# Side-chain changes in a minibinder for a Vibrionaceae minor tail protein

The target is a minor tail protein from Vibrionaceae.

Target sequence: MKKTLYKGFFIENKTGIPDDWKVLIRTHVLHGHLSAVKKSIDWWNETGTIIDPKEFGDMGESALNEKRSQFKSEEYKGFTIKNDTGEPKTWYCLYQGKLAKGSLSAIKSFLDKHEK

Starting binder sequence: SEELREAERAVSAFVRDARRRLREIRRRGDFKAAARLIERAARVFERYRDYESEAFLEVLEEITDLYLDLIDRERAANQ

Folding the sequences together gives this model.
């Protein structure tokens, strides 16, 4: 079993599988990759809203430039998806001259539907 | 300061009460009582964030572990 403490939340992984980190926020049990679980904790602390770690999608290990936590950028299907504030719903991507905005997972889903 | 004394009293009282309740919850498997204790612990943490207490963190870890274990047992019983 692995445990870590993040901002007053105990995050644990009983199985050792990379996407099986669990946290308890109030009475809600959340699980996912460690970086995604930490994002759910940050979102809870900032907004009081519980976001499922899976909503952060396939962000992978891109988090892991902590010195630039406010400014994030990710490449997906040849598109650059950026976030200037570090907030979960302020990701944006330029698509065919228009600006798609939302969560990272929402933008990826949009791109999946429109890039055939 | 008066704020520090209040935090110490409130957190210490919570820690003592939580340790007693944890023993009882473990014995009975009382999921509802564990949920109430988690919510109380969260409120104490949020109100007294600036007061550092090793005893509180130890209790918070124990409550978290117990709640996750009870969820696992409840899920197993329903399969």
């Amino acid at each position: 079993m692995k445990k870590t403490l993040y901002k007053g939340f105990f995050i644990e992984n009983k199985t050792g599988i990379p996407d099986d980190w669990k946290v308890l926020i109030r009475t809600h049990v959340l699980h996912g990759h460690l970086s995604a679980v930490k994002k759910s904790i940050d979102w809870w602390n900032e907004t009081g809203t519980i976001i499922d770690p899976k909503e952060f999608g396939d962000m992978g290990e891109s988090a892991l430039n902590e010195k630039r936590s406010q400014f994030k950028s990710e490449e997906y299907k040849g598109f650059t998806i950026k976030n200037d504030t570090g907030e979960p719903k302020t990701w944006y991507c330029l698509y065919q001259g228009k600006l798609a905005k939302g969560s990272l997972s929402a933008i990826k889903s949009f791109l999946d539907k429109h890039e055939k | 300061s008066e704020e520090l004394r209040e935090a110490e009293r409130a957190v210490s009282a919570f820690v003592r009460d939580a340790r007693r309740r944890l023993r009882e919850i473990r014995r009975r498997g009382d999921f509802k009582a564990a949920a109430r204790l988690i919510e109380r612990a969260a409120r104490v943490f949020e109100r007294y964030r600036d007061y550092e207490s090793e005893a509180f963190l130890e209790v918070l870890e124990e409550i978290t572990d117990l709640y996750l274990d009870l969820i696992d047992r409840e899920r197993a019983a329903n399969q």

All structures and outcomes here come from computation, and none from experiment.

## Step 1: E61V

E61V is expected to weaken the complex severely. In the starting design, E61 on binder helix 3 forms a salt bridge with target K3 and lies against target F10. Valine is shorter and uncharged, so it cannot keep that bridge, and the variant has no reliable predicted placement. The starting design remains the current lead.

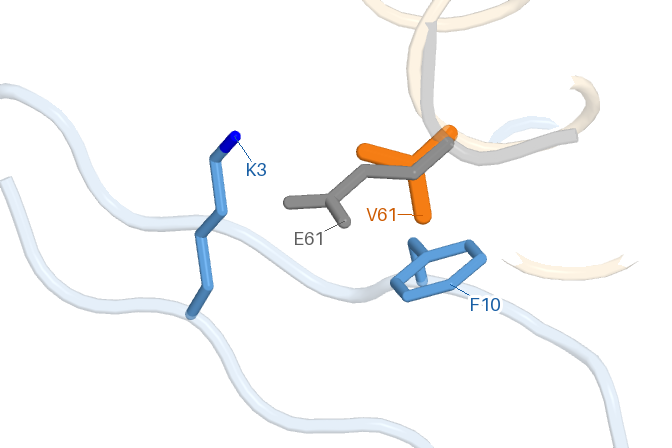
E61V overlaid on the earlier design's pose, with the old side chain gray, the new one orange, and target K3 and F10 blue. These views use one predicted model apiece and draw its polar contacts as dashes; the description keeps to bonds found in a majority of the models.

## Step 2: R49L

Predicted binding deteriorates sharply after R49L, and the change is dropped. R49 sits in a binder loop with no consistent target contact, yet with leucine there the binder finds no convincing pose. The contacts do not explain this loss.

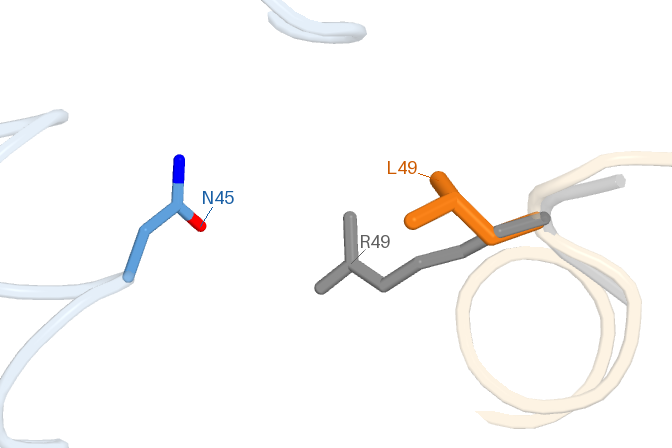
R49L overlaid on the earlier design's pose, with target N45.

## Step 3: R43D

R43D seems to help binding in the model. Arginine at this helix 2 position puts a positive charge beside target R26, whereas aspartate forms a salt bridge with it. Turning repulsion into attraction is the likely benefit, and the variant becomes the current lead.

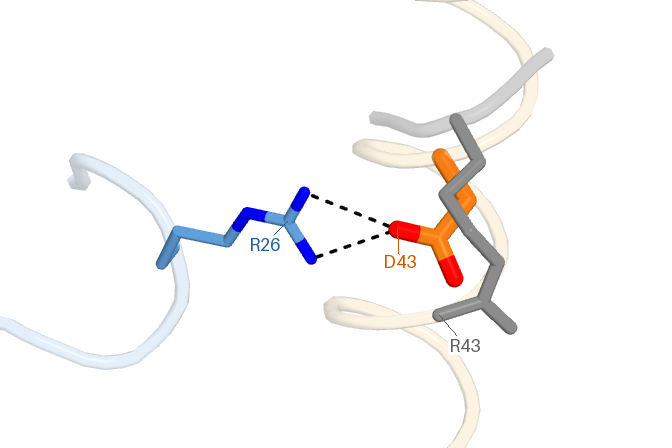
R43D with target R26.

## Step 4: I71L

I71L is expected to leave the complex about as stable as before. Both isomers only graze target V29 from helix 3, so moving the side chain's branch appears to matter little. Elsewhere, binder L68 loses contact with target E12, and binder D72 loses a salt bridge to target K22. The current lead keeps I71.

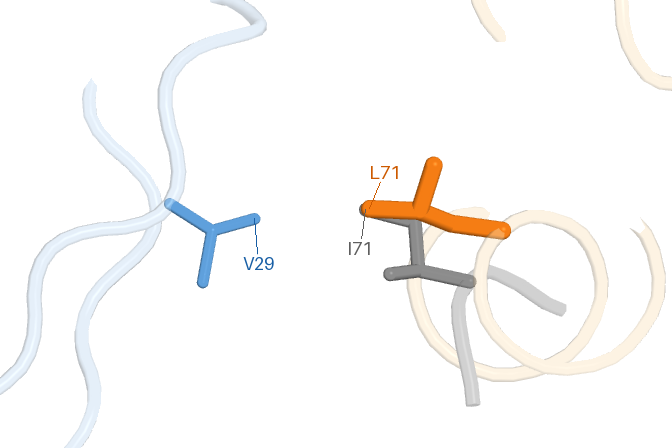
I71L with target V29.

## Step 5: A35S

Computed binding remains comparable after A35S. Alanine on helix 2 just brushes target T27, and serine does the same, its hydroxyl gaining no target partner. The change is not kept.

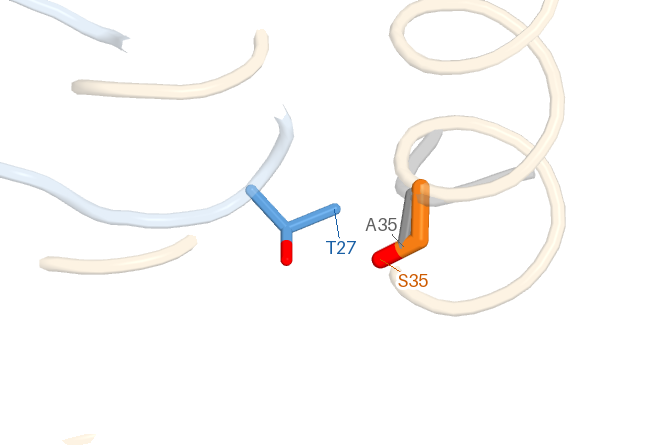
A35S with target T27.

## Step 6: L68N

L68N seems to hurt predicted binding badly. L68 on helix 3 rests against target E12 and V29, while the asparagine variant cannot be placed with confidence. Asparagine is similar in size but polar, and probably suits the nonpolar V29 poorly. Leucine stays.

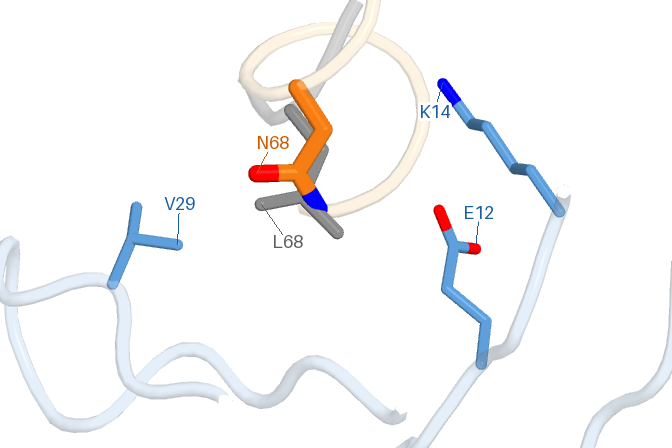
L68N overlaid on the earlier design's pose, with target E12, K14 and V29.

## Step 7: R49H

R49H is expected to weaken the complex greatly, so arginine is retained. In the current lead, this loop residue hydrogen-bonds to target N45; with histidine, no dependable pose emerges. Both histidine and leucine lack arginine's reach and steady positive charge, which may matter here. The hydrogen bond alone is a doubtful explanation, since the starting design depends on R49 without steadily making it.

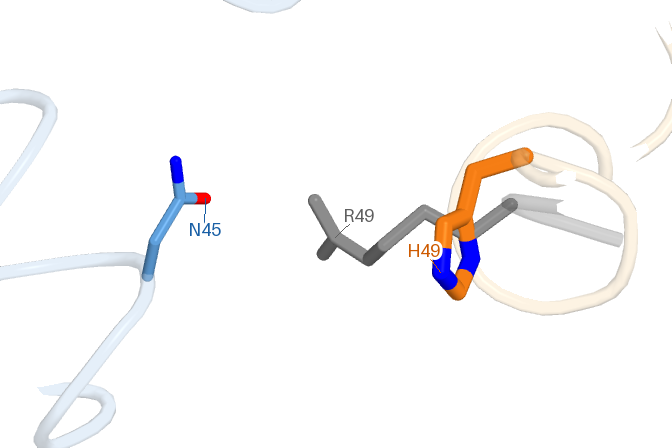
R49H with target N45.

## Step 8: L68F

Modelled binding stays about the same after L68F. The ring keeps leucine's contacts with target E12 and V29 and adds K22, V23 and L24. Binder E39 also gains a backbone hydrogen bond with target R26, while binder D72 loses its salt bridge to target K22. Touching more residues brings no clear advantage, and the current lead keeps L68.

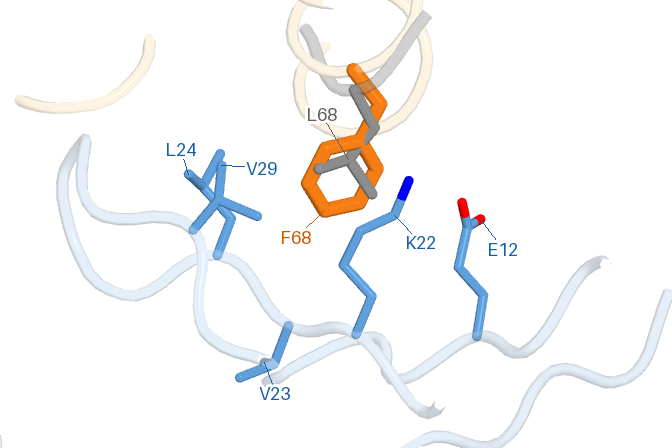
L68F with target E12, K22, V23, L24 and V29.

## Step 9: E61Q

E61Q looks very damaging to predicted binding and is discarded. Glutamine has nearly the shape of the glutamate that lies against target F10, but cannot form its salt bridge with target K3. The binder's placement becomes uncertain, which suggests that the charge itself matters.

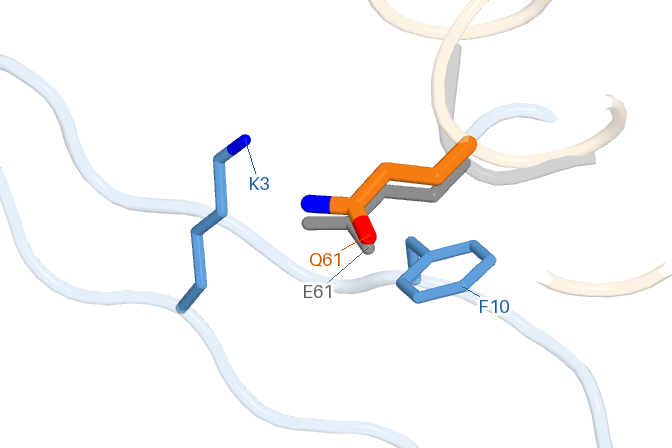
E61Q with target K3 and F10.

## Step 10: F45L

F45L is expected to strengthen the complex. Phenylalanine on helix 2 meets target G8, while leucine contacts both G8 and F9. Glycine leaves the target's backbone exposed, and a smaller, more flexible side chain may settle against this loop more easily.

Other contacts shift too. Binder E46 gains a hydrogen bond to target W44, but binder Y67 loses its hydrogen bond to the backbone of target T27. The salt bridges from binder E39 to target R26 and from binder D72 to target K22 also disappear, so the source of the gain is uncertain. F45L joins R43D in the current lead.

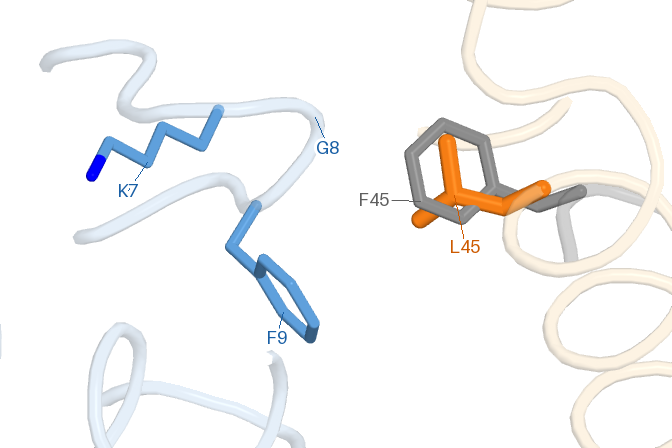
F45L with target K7, G8 and F9.

## Step 11: D65E

Predicted binding deteriorates after D65E. On helix 3, either acid forms a salt bridge with target K3 while sitting near the like-charged target E12. Glutamate's extra methylene may position the charge less well, though the contacts show no clear cause; binder I71 even gains packing against target V29. Aspartate stays.

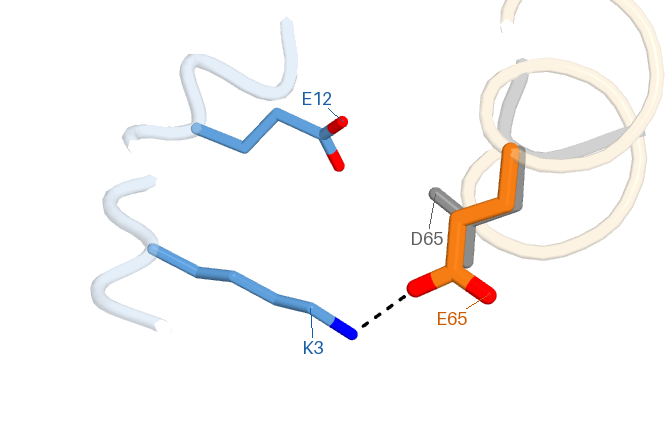
D65E with target K3 and E12.

## Step 12: Y67E

Y67E seems to hurt binding severely in the model. Y67 on helix 3 lies across target L24 and T27, and the glutamate variant has no trustworthy pose. Replacing a broad ring with a charged group probably removes packing and puts a water-seeking side chain beside the nonpolar L24. The change is dropped.

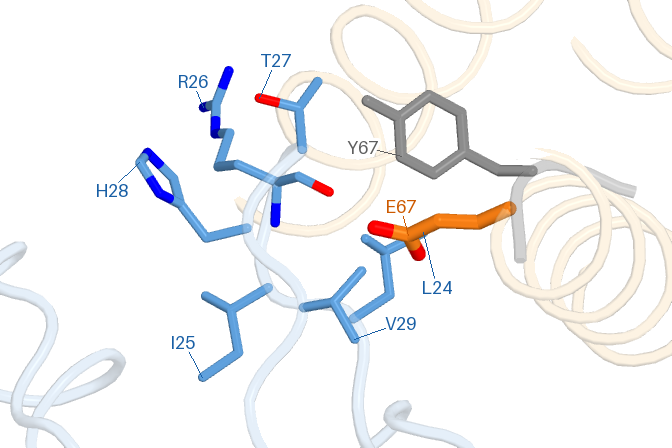
Y67E overlaid on the earlier design's pose, with target residues L24 through V29.

## Step 13: I71Y

I71Y is expected to make the complex stronger. Isoleucine hardly reaches target V29, whereas tyrosine packs against it, so the longer side chain plausibly closes a gap. Binder E39 now lies against target R26 and recovers their salt bridge, and binder Y67 regains its hydrogen bond to the backbone of target T27. In exchange, binder L45 loses target F9, and binder D72 loses its salt bridge to target K14. The current lead now carries R43D, F45L and I71Y.

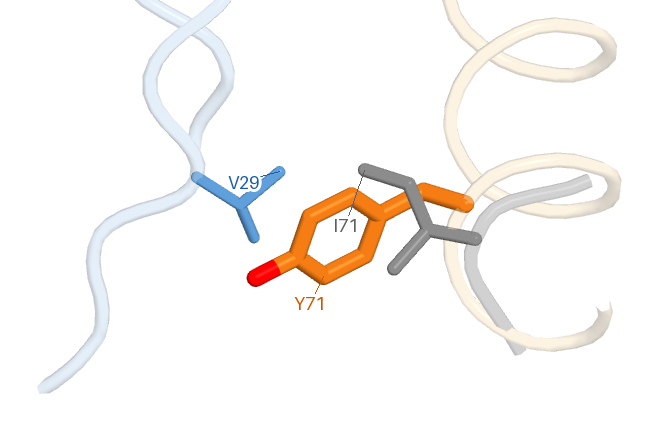
I71Y with target V29.

## Step 14: D65R

Computed binding declines after D65R. Aspartate pairs with target K3 and sits near the like charge of target E12. Arginine reverses this, bridging to E12 while bringing a positive charge close to K3. The pairing with K3 appears to be worth more, and D65 is retained.

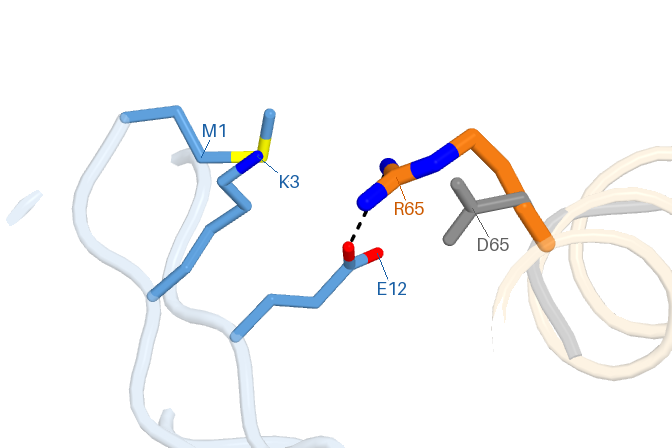
D65R with target M1, K3 and E12.

## Step 15: E61K

E61K looks far worse for predicted binding and is not kept. Lysine still rests on target F10, but the salt bridge to target K3 gives way to two neighboring positive charges. Valine, glutamine and lysine all remove the negative charge here, which is the simplest explanation for their large losses.

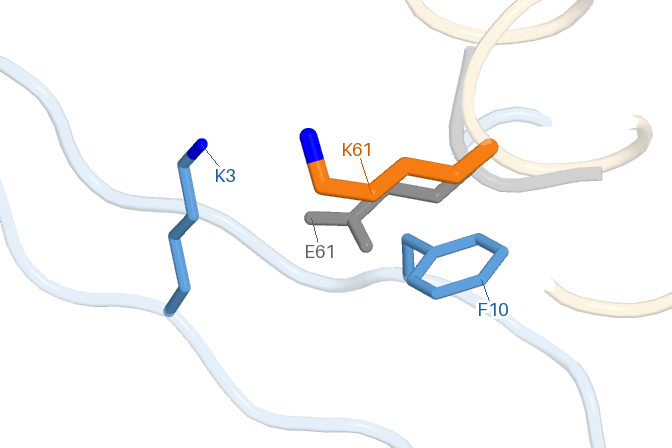
E61K with target K3 and F10.

## Step 16: L68F alongside L45 and Y71

In this setting, L68F is again expected to leave binding essentially unchanged. Leucine now contacts target K22 and V29; phenylalanine adds E12, V23 and L24, and binder L57 picks up target L5. The site seems to accept either hydrophobic side chain, and the current lead keeps leucine.

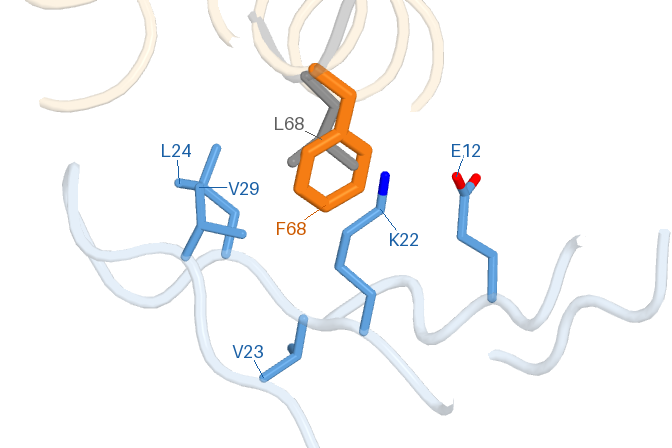
L68F with target E12, K22, V23, L24 and V29.

## Step 17: Y71W

Modelled binding remains comparable after Y71W. Both rings sit against target V29, and binder L45 regains contact with target F9. Tyrosine apparently supplies enough reach already, so it stays.

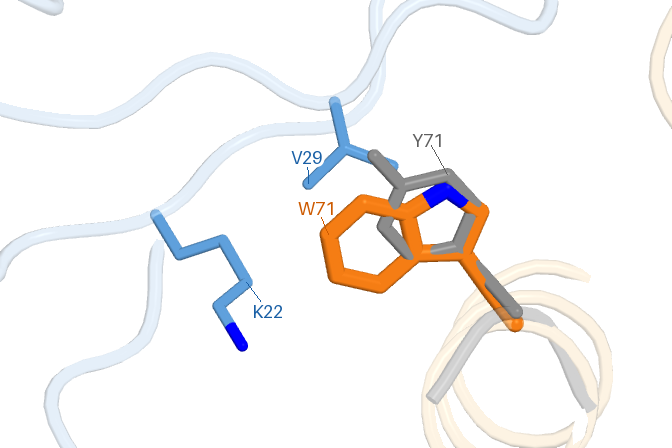
Y71W with target K22 and V29.

## The final design

The best design in the series combines R43D, F45L and I71Y. Its interface is modelled with confidence, and it is predicted to bind far better than the starting design.

Final binder sequence: SEELREAERAVSAFVRDARRRLREIRRRGDFKAAARLIERAADVLERYRDYESEAFLEVLEEITDLYLDLYDRERAANQ

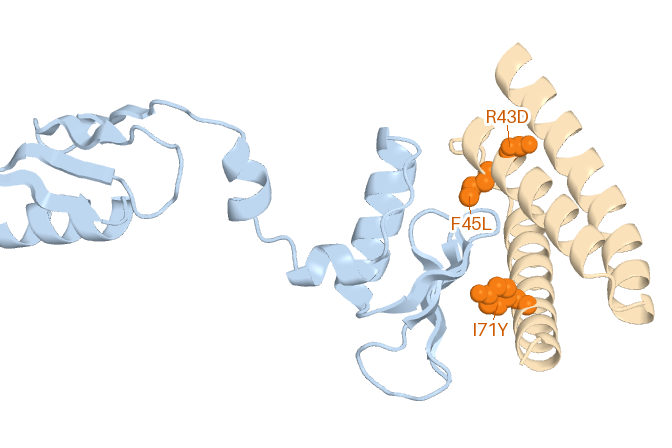
The final complex, with the target pale blue, the binder pale orange, and side chains that differ from the start as orange spheres.

## What this target wants from a binder

The predictions favor acidic side chains facing two positive residues on the target. Target K3 pairs with binder E61 and D65: every replacement tried at 61 is very costly, and at 65 aspartate does better than glutamate or arginine. Target R26 pairs with binder E39, D43 and E46, although only position 43 is tested directly.

For packing, the predictions favor a side chain sized to each site. Binder position 45 prefers leucine to phenylalanine against target G8, and position 67 suits tyrosine over target L24 and T27. Around target V29, binder position 68 accepts leucine or phenylalanine, while position 71 does best with tyrosine or tryptophan. Arginine is favored at binder position 49, for reasons the contacts leave unclear.

The predictions argue against positive charges beside target K3 or R26, and against polar replacements such as Y67E and L68N in the binder's packing surface. Once positions 68 and 71 reach the target, extra bulk brings no further predicted gain.